Antibody variants against fructose PTS transporter subunit IIA

The binder covers a mostly helical surface, with adjoining strands and loops, on fructose PTS transporter subunit IIA from Bacillota. The site mixes charged, polar and hydrophobic side chains.

Target sequence: MIRKELVFVDEEVDSQSEAIEKLVHQAVQLQVIEDEESFLKAIYRREEEFSTAVGFGVAIPHGMSDTVREAFVGFMKPKHTILWGNEQKEVDLLFMIGVPESRKNVIHLKLISQISKNLMKQEFREKLLACKNNDEAFQYLEKINEDIAKELN

Starting antibody Fv: VH: QVQLVQSGAEVKKPGASVKVSCKASGYTFTDSAMHWVRQAPGQGLEWMGYINLLFGIASYHQNFKDRVTMTRDTSISTAYMELSRLRSDDTAVYYCARPDYEDERDTAMAIWGQGTTVTVSS VL: DIVMSQSPSSLSASVGDRVTITCKSSQSLLSPKQGKNLLAWYQQKPGKSPKLLIYWASDRASGVPDRFSGSGSGTDFTLTISSLQPEDFATYYCQQRFSGVTFGQGTKLEIK

Binder residues are marked HC (heavy chain) or LC (light chain), and unmarked residues belong to the target. Numbering runs sequentially along each chain rather than by an antibody scheme. Every structure and binding outcome here is computed, not measured. Each candidate is built from and compared with the current lead, initially the starting antibody.

If I introduce HC Ser32→Gln/LC Lys33→Gly, does binding go down?

Prediction: Yes, it drops. In the current lead, HC Ser32 in CDR-H1 grazes Phe50, while LC Lys33 in CDR-L1 rests against Gln16, Ser17 and Tyr44. Glycine has no side chain to supply that packing, and glutamine may crowd its neighbours. The candidate has no reliable bound structure, so neither explanation can be checked.

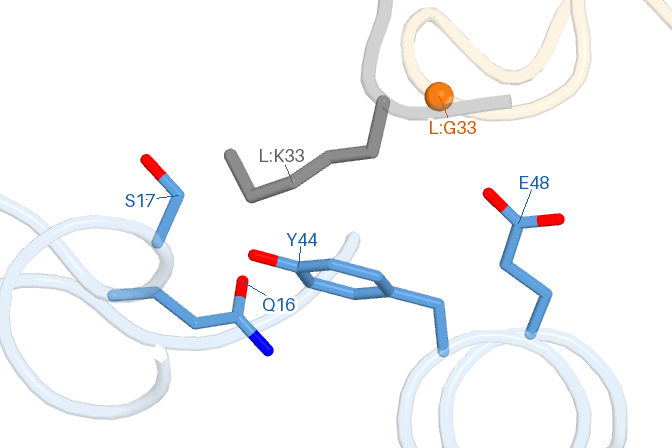
LC Lys33→Gly near Gln16, Ser17 and Tyr44, with the old side chain gray, the new residue orange and target residues blue. In every panel, a dashed line is a polar contact in that particular model; a bond that most other predictions lack is treated as absent in the text.

Does HC Leu54→Phe/LC Trp56→Val make the binder–target association less stable?

Prediction: No, stability is about the same, and the edits are not kept. In CDR-H2, HC Phe54 retains leucine's contact with Ile112 and adds His62. In CDR-L2, valine cannot make tryptophan's hydrogen bond to Glu48. Elsewhere, LC Ser31 gains a hydrogen bond to Glu48 and HC Asp106 meets Arg45, but some CDR-L1 packing on Tyr44 and Glu48 disappears. Gains and losses may cancel.

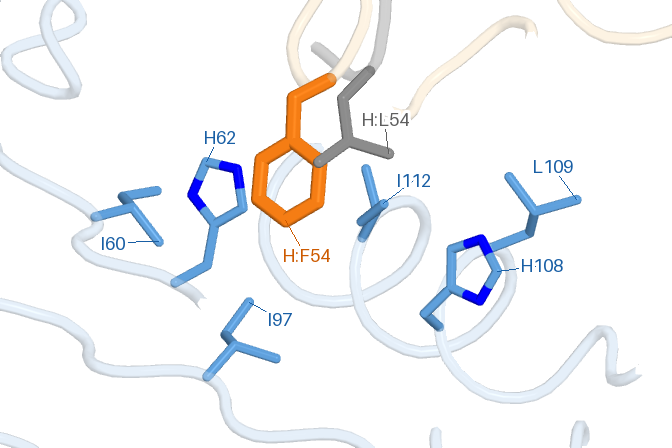
HC Leu54→Phe near His62, Leu109 and Ile112.

Does HC Ser32→Thr/HC Tyr50→Thr strengthen the binder's hold on the target?

Prediction: No, binding gets weaker. Both original residues meet Phe50, the serine lightly and the CDR-H2 tyrosine more fully. Losing an aromatic partner for Phe50 is a plausible cost, but the edits come together and the threonines' contacts are uncertain.

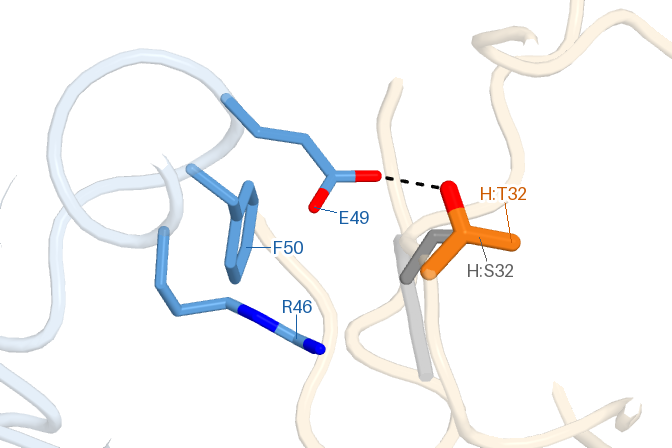
HC Ser32→Thr near Arg46, Glu49 and Phe50.

If I introduce LC Gln34→Tyr, does binding go down?

Prediction: Yes, it drops. This CDR-L1 glutamine lies against Tyr44 and Glu48. A large, rigid ring may fit there less easily than a flexible amide, although no dependable model of the new complex shows this.

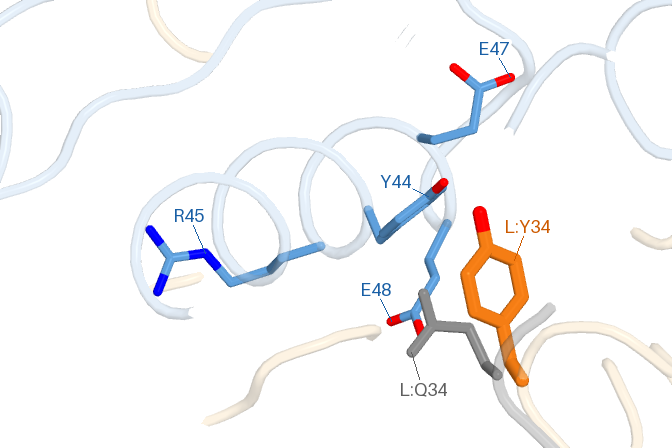
LC Gln34→Tyr near Tyr44 and Glu48.

Does HC Ala33→Trp/LC Gln34→His make the association less stable?

Prediction: Yes, it becomes less stable. HC Ala33 in CDR-H1 sits against Phe50, where tryptophan may be too bulky. Histidine, like tyrosine before it, replaces the glutamine beside Tyr44 and Glu48 with a ring. The new contacts are unresolved, and either edit could be responsible.

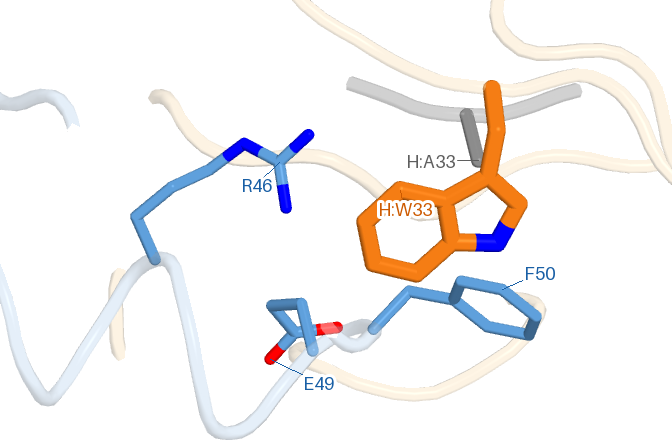
HC Ala33→Trp near Arg46, Glu49 and Phe50.

Does LC Leu38→Pro/LC Gly100→Ala strengthen the hold on the target?

Prediction: No, binding gets weaker. LC Leu38 in CDR-L1 contacts Glu48, and the backbone of LC Gly100 in CDR-L3 hydrogen-bonds to Glu87. Both replacements restrict backbone geometry and might distort these loops, but the candidate cannot be placed on the target with confidence.

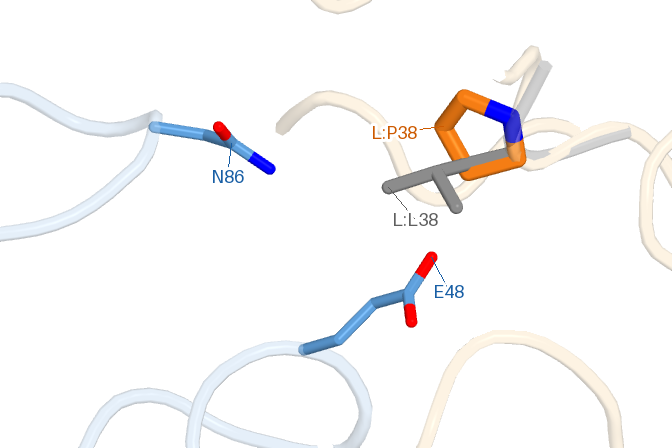
LC Leu38→Pro near Glu48 and Asn86, with the variant overlaid on the earlier design's pose.

If I introduce HC Ser32→Leu/LC Trp56→Asn, does binding go down?

Prediction: Yes, it drops, so the starting antibody remains the current lead. Leucine adds bulk where serine brushes Phe50, and asparagine may be too short to reproduce tryptophan's hydrogen bond to Glu48. No trustworthy bound structure emerges. Glutamine, threonine and leucine at HC position 32 all appear in poorer candidates, suggesting limited room, though each comes with a second edit.

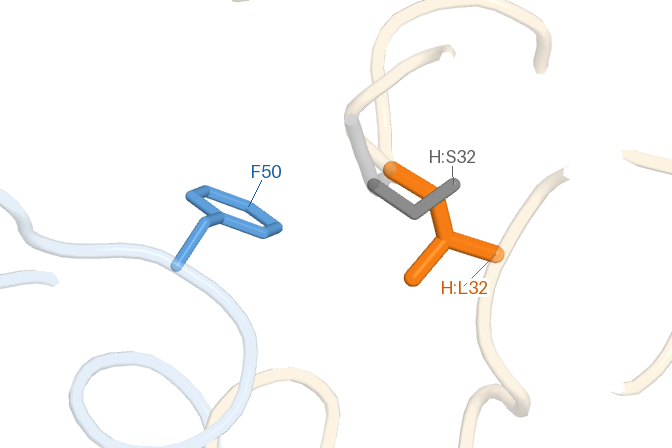
HC Ser32→Leu near Phe50, with the variant overlaid on the earlier design's pose.

Does HC Thr30→Trp/HC Phe55→Ile make the association less stable?

Prediction: No, it becomes far more stable, and this candidate becomes the current lead. In CDR-H1, HC Trp30 keeps threonine's contact with Leu109 and also reaches Met64. In CDR-H2, phenylalanine covers Val54, Ile60 and Ile112, whereas the smaller isoleucine contacts only Ile60.

Around them, HC Asn52 gains a hydrogen bond to His62, HC Ile57 meets Ser116, and HC Leu54 trades Ile112 for Val99. HC Tyr101 loses its packing against Glu49, as does LC Gln34 against Tyr44. Tryptophan may bury more hydrophobic surface while isoleucine lets CDR-H2 settle differently, but neither can be credited alone.

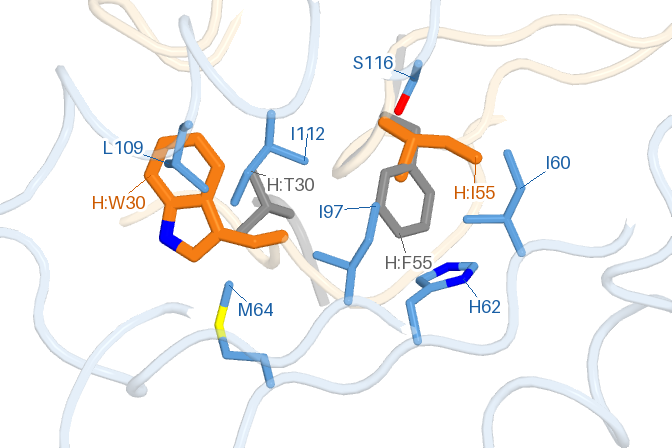
HC Thr30→Trp/HC Phe55→Ile near Ile60, Met64, Leu109 and Ile112, with the old binder overlaid on the new pose.

Does HC Tyr27→Asn strengthen the binder's hold?

Prediction: No, binding stays roughly where it was, and the edit is set aside. This CDR-H1 tyrosine only skims Arg103, and asparagine makes no lasting target contact. The position probably contributes little to the interface.

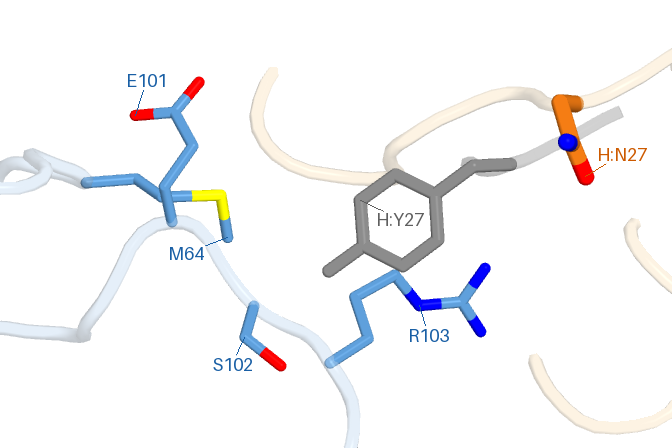
HC Tyr27→Asn near Glu101, Ser102 and Arg103.

If I introduce HC Asp106→Val, does binding go down?

Prediction: No, it goes up, and the edit joins the current lead. The CDR-H3 aspartate has no consistent target contact, and valine only grazes Arg45. Its neighbours change more: the backbones of HC Asp100 and HC Glu104 gain hydrogen bonds to Arg45, and HC Thr107 gains one to Glu48, while the HC Ala33 backbone loses one to Glu49. The benefit seems indirect, perhaps from reshaping the loop or removing a negative charge from an already acidic region.

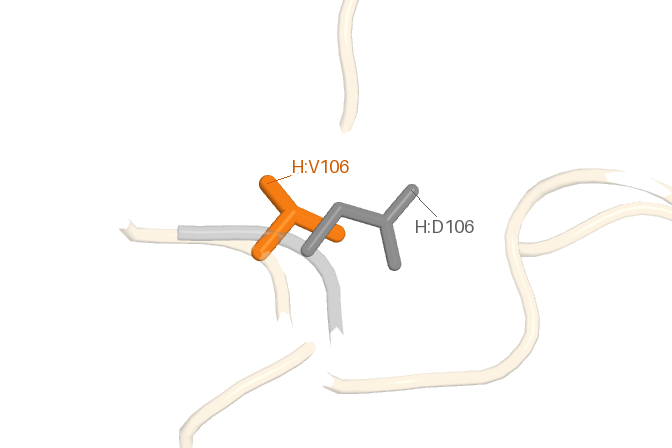
HC Asp106→Val, with no target residue close enough to be drawn.

Does HC Asn52→Asp/HC Gly56→Asp make the association less stable?

Prediction: No, it becomes more stable, and both CDR-H2 edits are carried forward. HC Asn52 touches Phe50 and hydrogen-bonds to His62. Aspartate gives up Phe50, keeps the hydrogen bond, packs against His62 and forms a salt bridge with Arg46. Where glycine has no regular partner, HC Asp56 hydrogen-bonds to Ser113 and forms a salt bridge with Lys117, lying against both.

In addition, HC Ile55 meets His62 and makes a backbone hydrogen bond to Ser116, and framework residue HC Trp47 gains packing on Phe50 as HC Ala33 loses it. Pairing acids with the target's basic residues likely helps, though each edit's share is unknown.

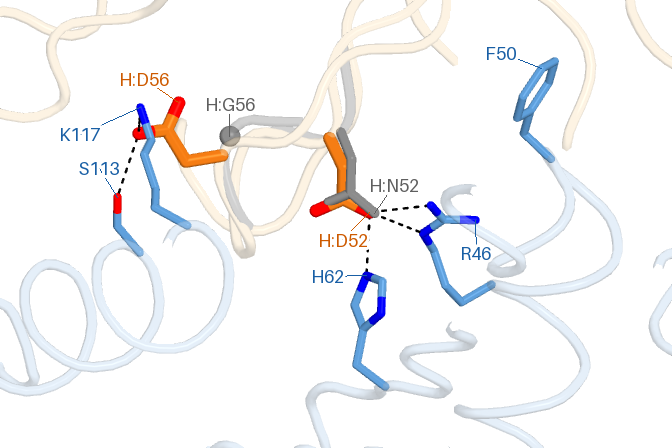
HC Asn52→Asp/HC Gly56→Asp near Arg46, His62, Ser113 and Lys117.

Does HC Ile55→Gln/LC Arg97→Tyr strengthen the hold on the target?

Prediction: No, binding gets weaker, and the current lead stands. Like isoleucine, glutamine contacts Ile60 and His62 and hydrogen-bonds to Ser116, against which it also packs. In CDR-L3, arginine's hydrogen bond to the Glu48 backbone gives way to a faint touch from tyrosine. HC Leu54 gains Ile112, but HC Asp56 loses Ser113 and HC Asp52 stops packing against His62. The cost could lie in the lost hydrogen bonds or in placing a polar amide beside hydrophobic Ile60.

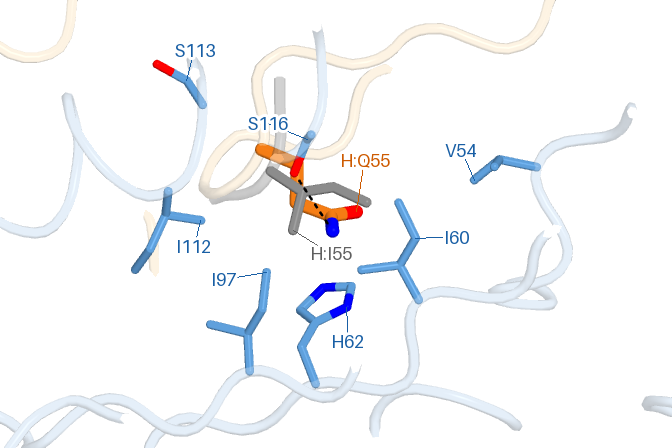
HC Ile55→Gln near Ile60, His62 and Ser116.

If I introduce LC Pro32→Ala, does binding go down?

Prediction: No, it holds steady, and the edit is not kept. This CDR-L1 proline just brushes Asn86, and alanine has no persistent contact, which suggests a peripheral position. HC Asp52 and HC Asp56 lose packing against His62 and Lys117, respectively, without evident cost.

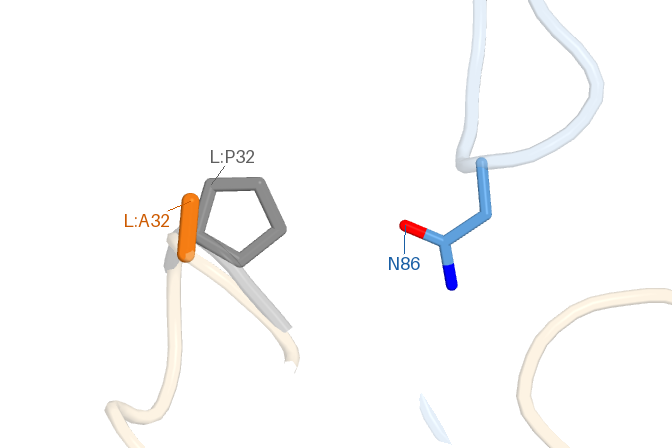
LC Pro32→Ala near Asn86.

Does HC Ala33→Gly make the association less stable?

Prediction: No, it becomes more stable, and the edit is kept. Alanine hardly reaches Glu49, whereas glycine hydrogen-bonds to it through its own backbone. HC Tyr50 also gains a hydrogen bond to Glu49, LC Arg97 to the Glu49 backbone, and the LC Gly100 backbone to Glu87. The CDR-H2 aspartates lose some packing on His62 and Ser113. Removing the methyl group may let Glu49 approach more closely, consistent with the poorer candidate carrying tryptophan here.

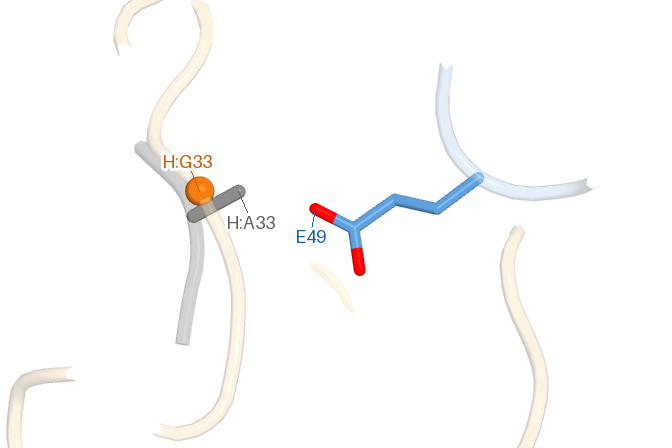
HC Ala33→Gly near Glu49.

This candidate is the best of the series and is predicted to bind far better than the start, with a confidently modelled interface. It carries HC Thr30→Trp/HC Ala33→Gly/HC Asn52→Asp/HC Phe55→Ile/HC Gly56→Asp/HC Asp106→Val and an unchanged light chain.

Final sequence: VH: QVQLVQSGAEVKKPGASVKVSCKASGYTFWDSGMHWVRQAPGQGLEWMGYIDLLIDIASYHQNFKDRVTMTRDTSISTAYMELSRLRSDDTAVYYCARPDYEDERVTAMAIWGQGTTVTVSS VL: DIVMSQSPSSLSASVGDRVTITCKSSQSLLSPKQGKNLLAWYQQKPGKSPKLLIYWASDRASGVPDRFSGSGSGTDFTLTISSLQPEDFATYYCQQRFSGVTFGQGTKLEIK

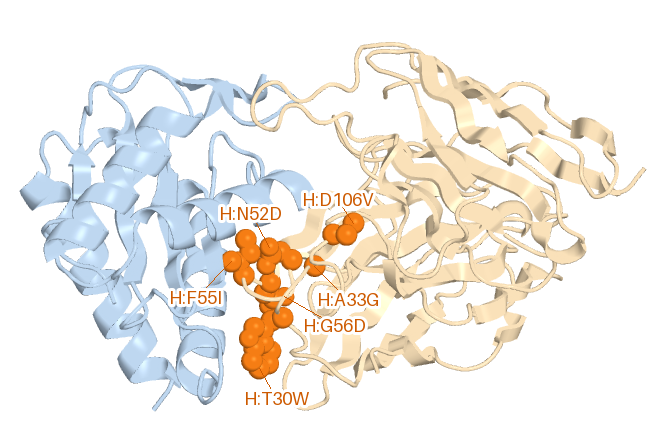
The whole final complex, with the target pale blue, the binder pale orange and side chains that differ from the start as orange spheres.

Against this target, the predictions favor nonpolar side chains over the hydrophobic patch: a large aromatic at HC 30 for Met64 and Leu109, and aliphatic residues at HC 54, 55 and 57 for Val54, Ile60, Val99, Ile112 and Met120. Alongside these, they favor aspartates at HC 52, facing Arg46 and His62, and at HC 56, facing Ser113, although the Lys117 salt bridge is not among the final contacts.

Along the stretch from Arg45 to Phe50, the predictions favor glycine at HC 33, uncharged valine at HC 106, and keeping the hydrogen bonds of HC Tyr50, HC Thr107, LC Trp56 and LC Arg97, while the CDR-L3 backbone engages Asn86 and Glu87. They argue against a ring at LC 34. With less certainty, because the edits come in pairs, they also disfavor bulk at HC 32 or 33, a polar side chain at HC 55, stiffening LC 38 or 100, and giving up HC Tyr50, LC Lys33 or LC Arg97.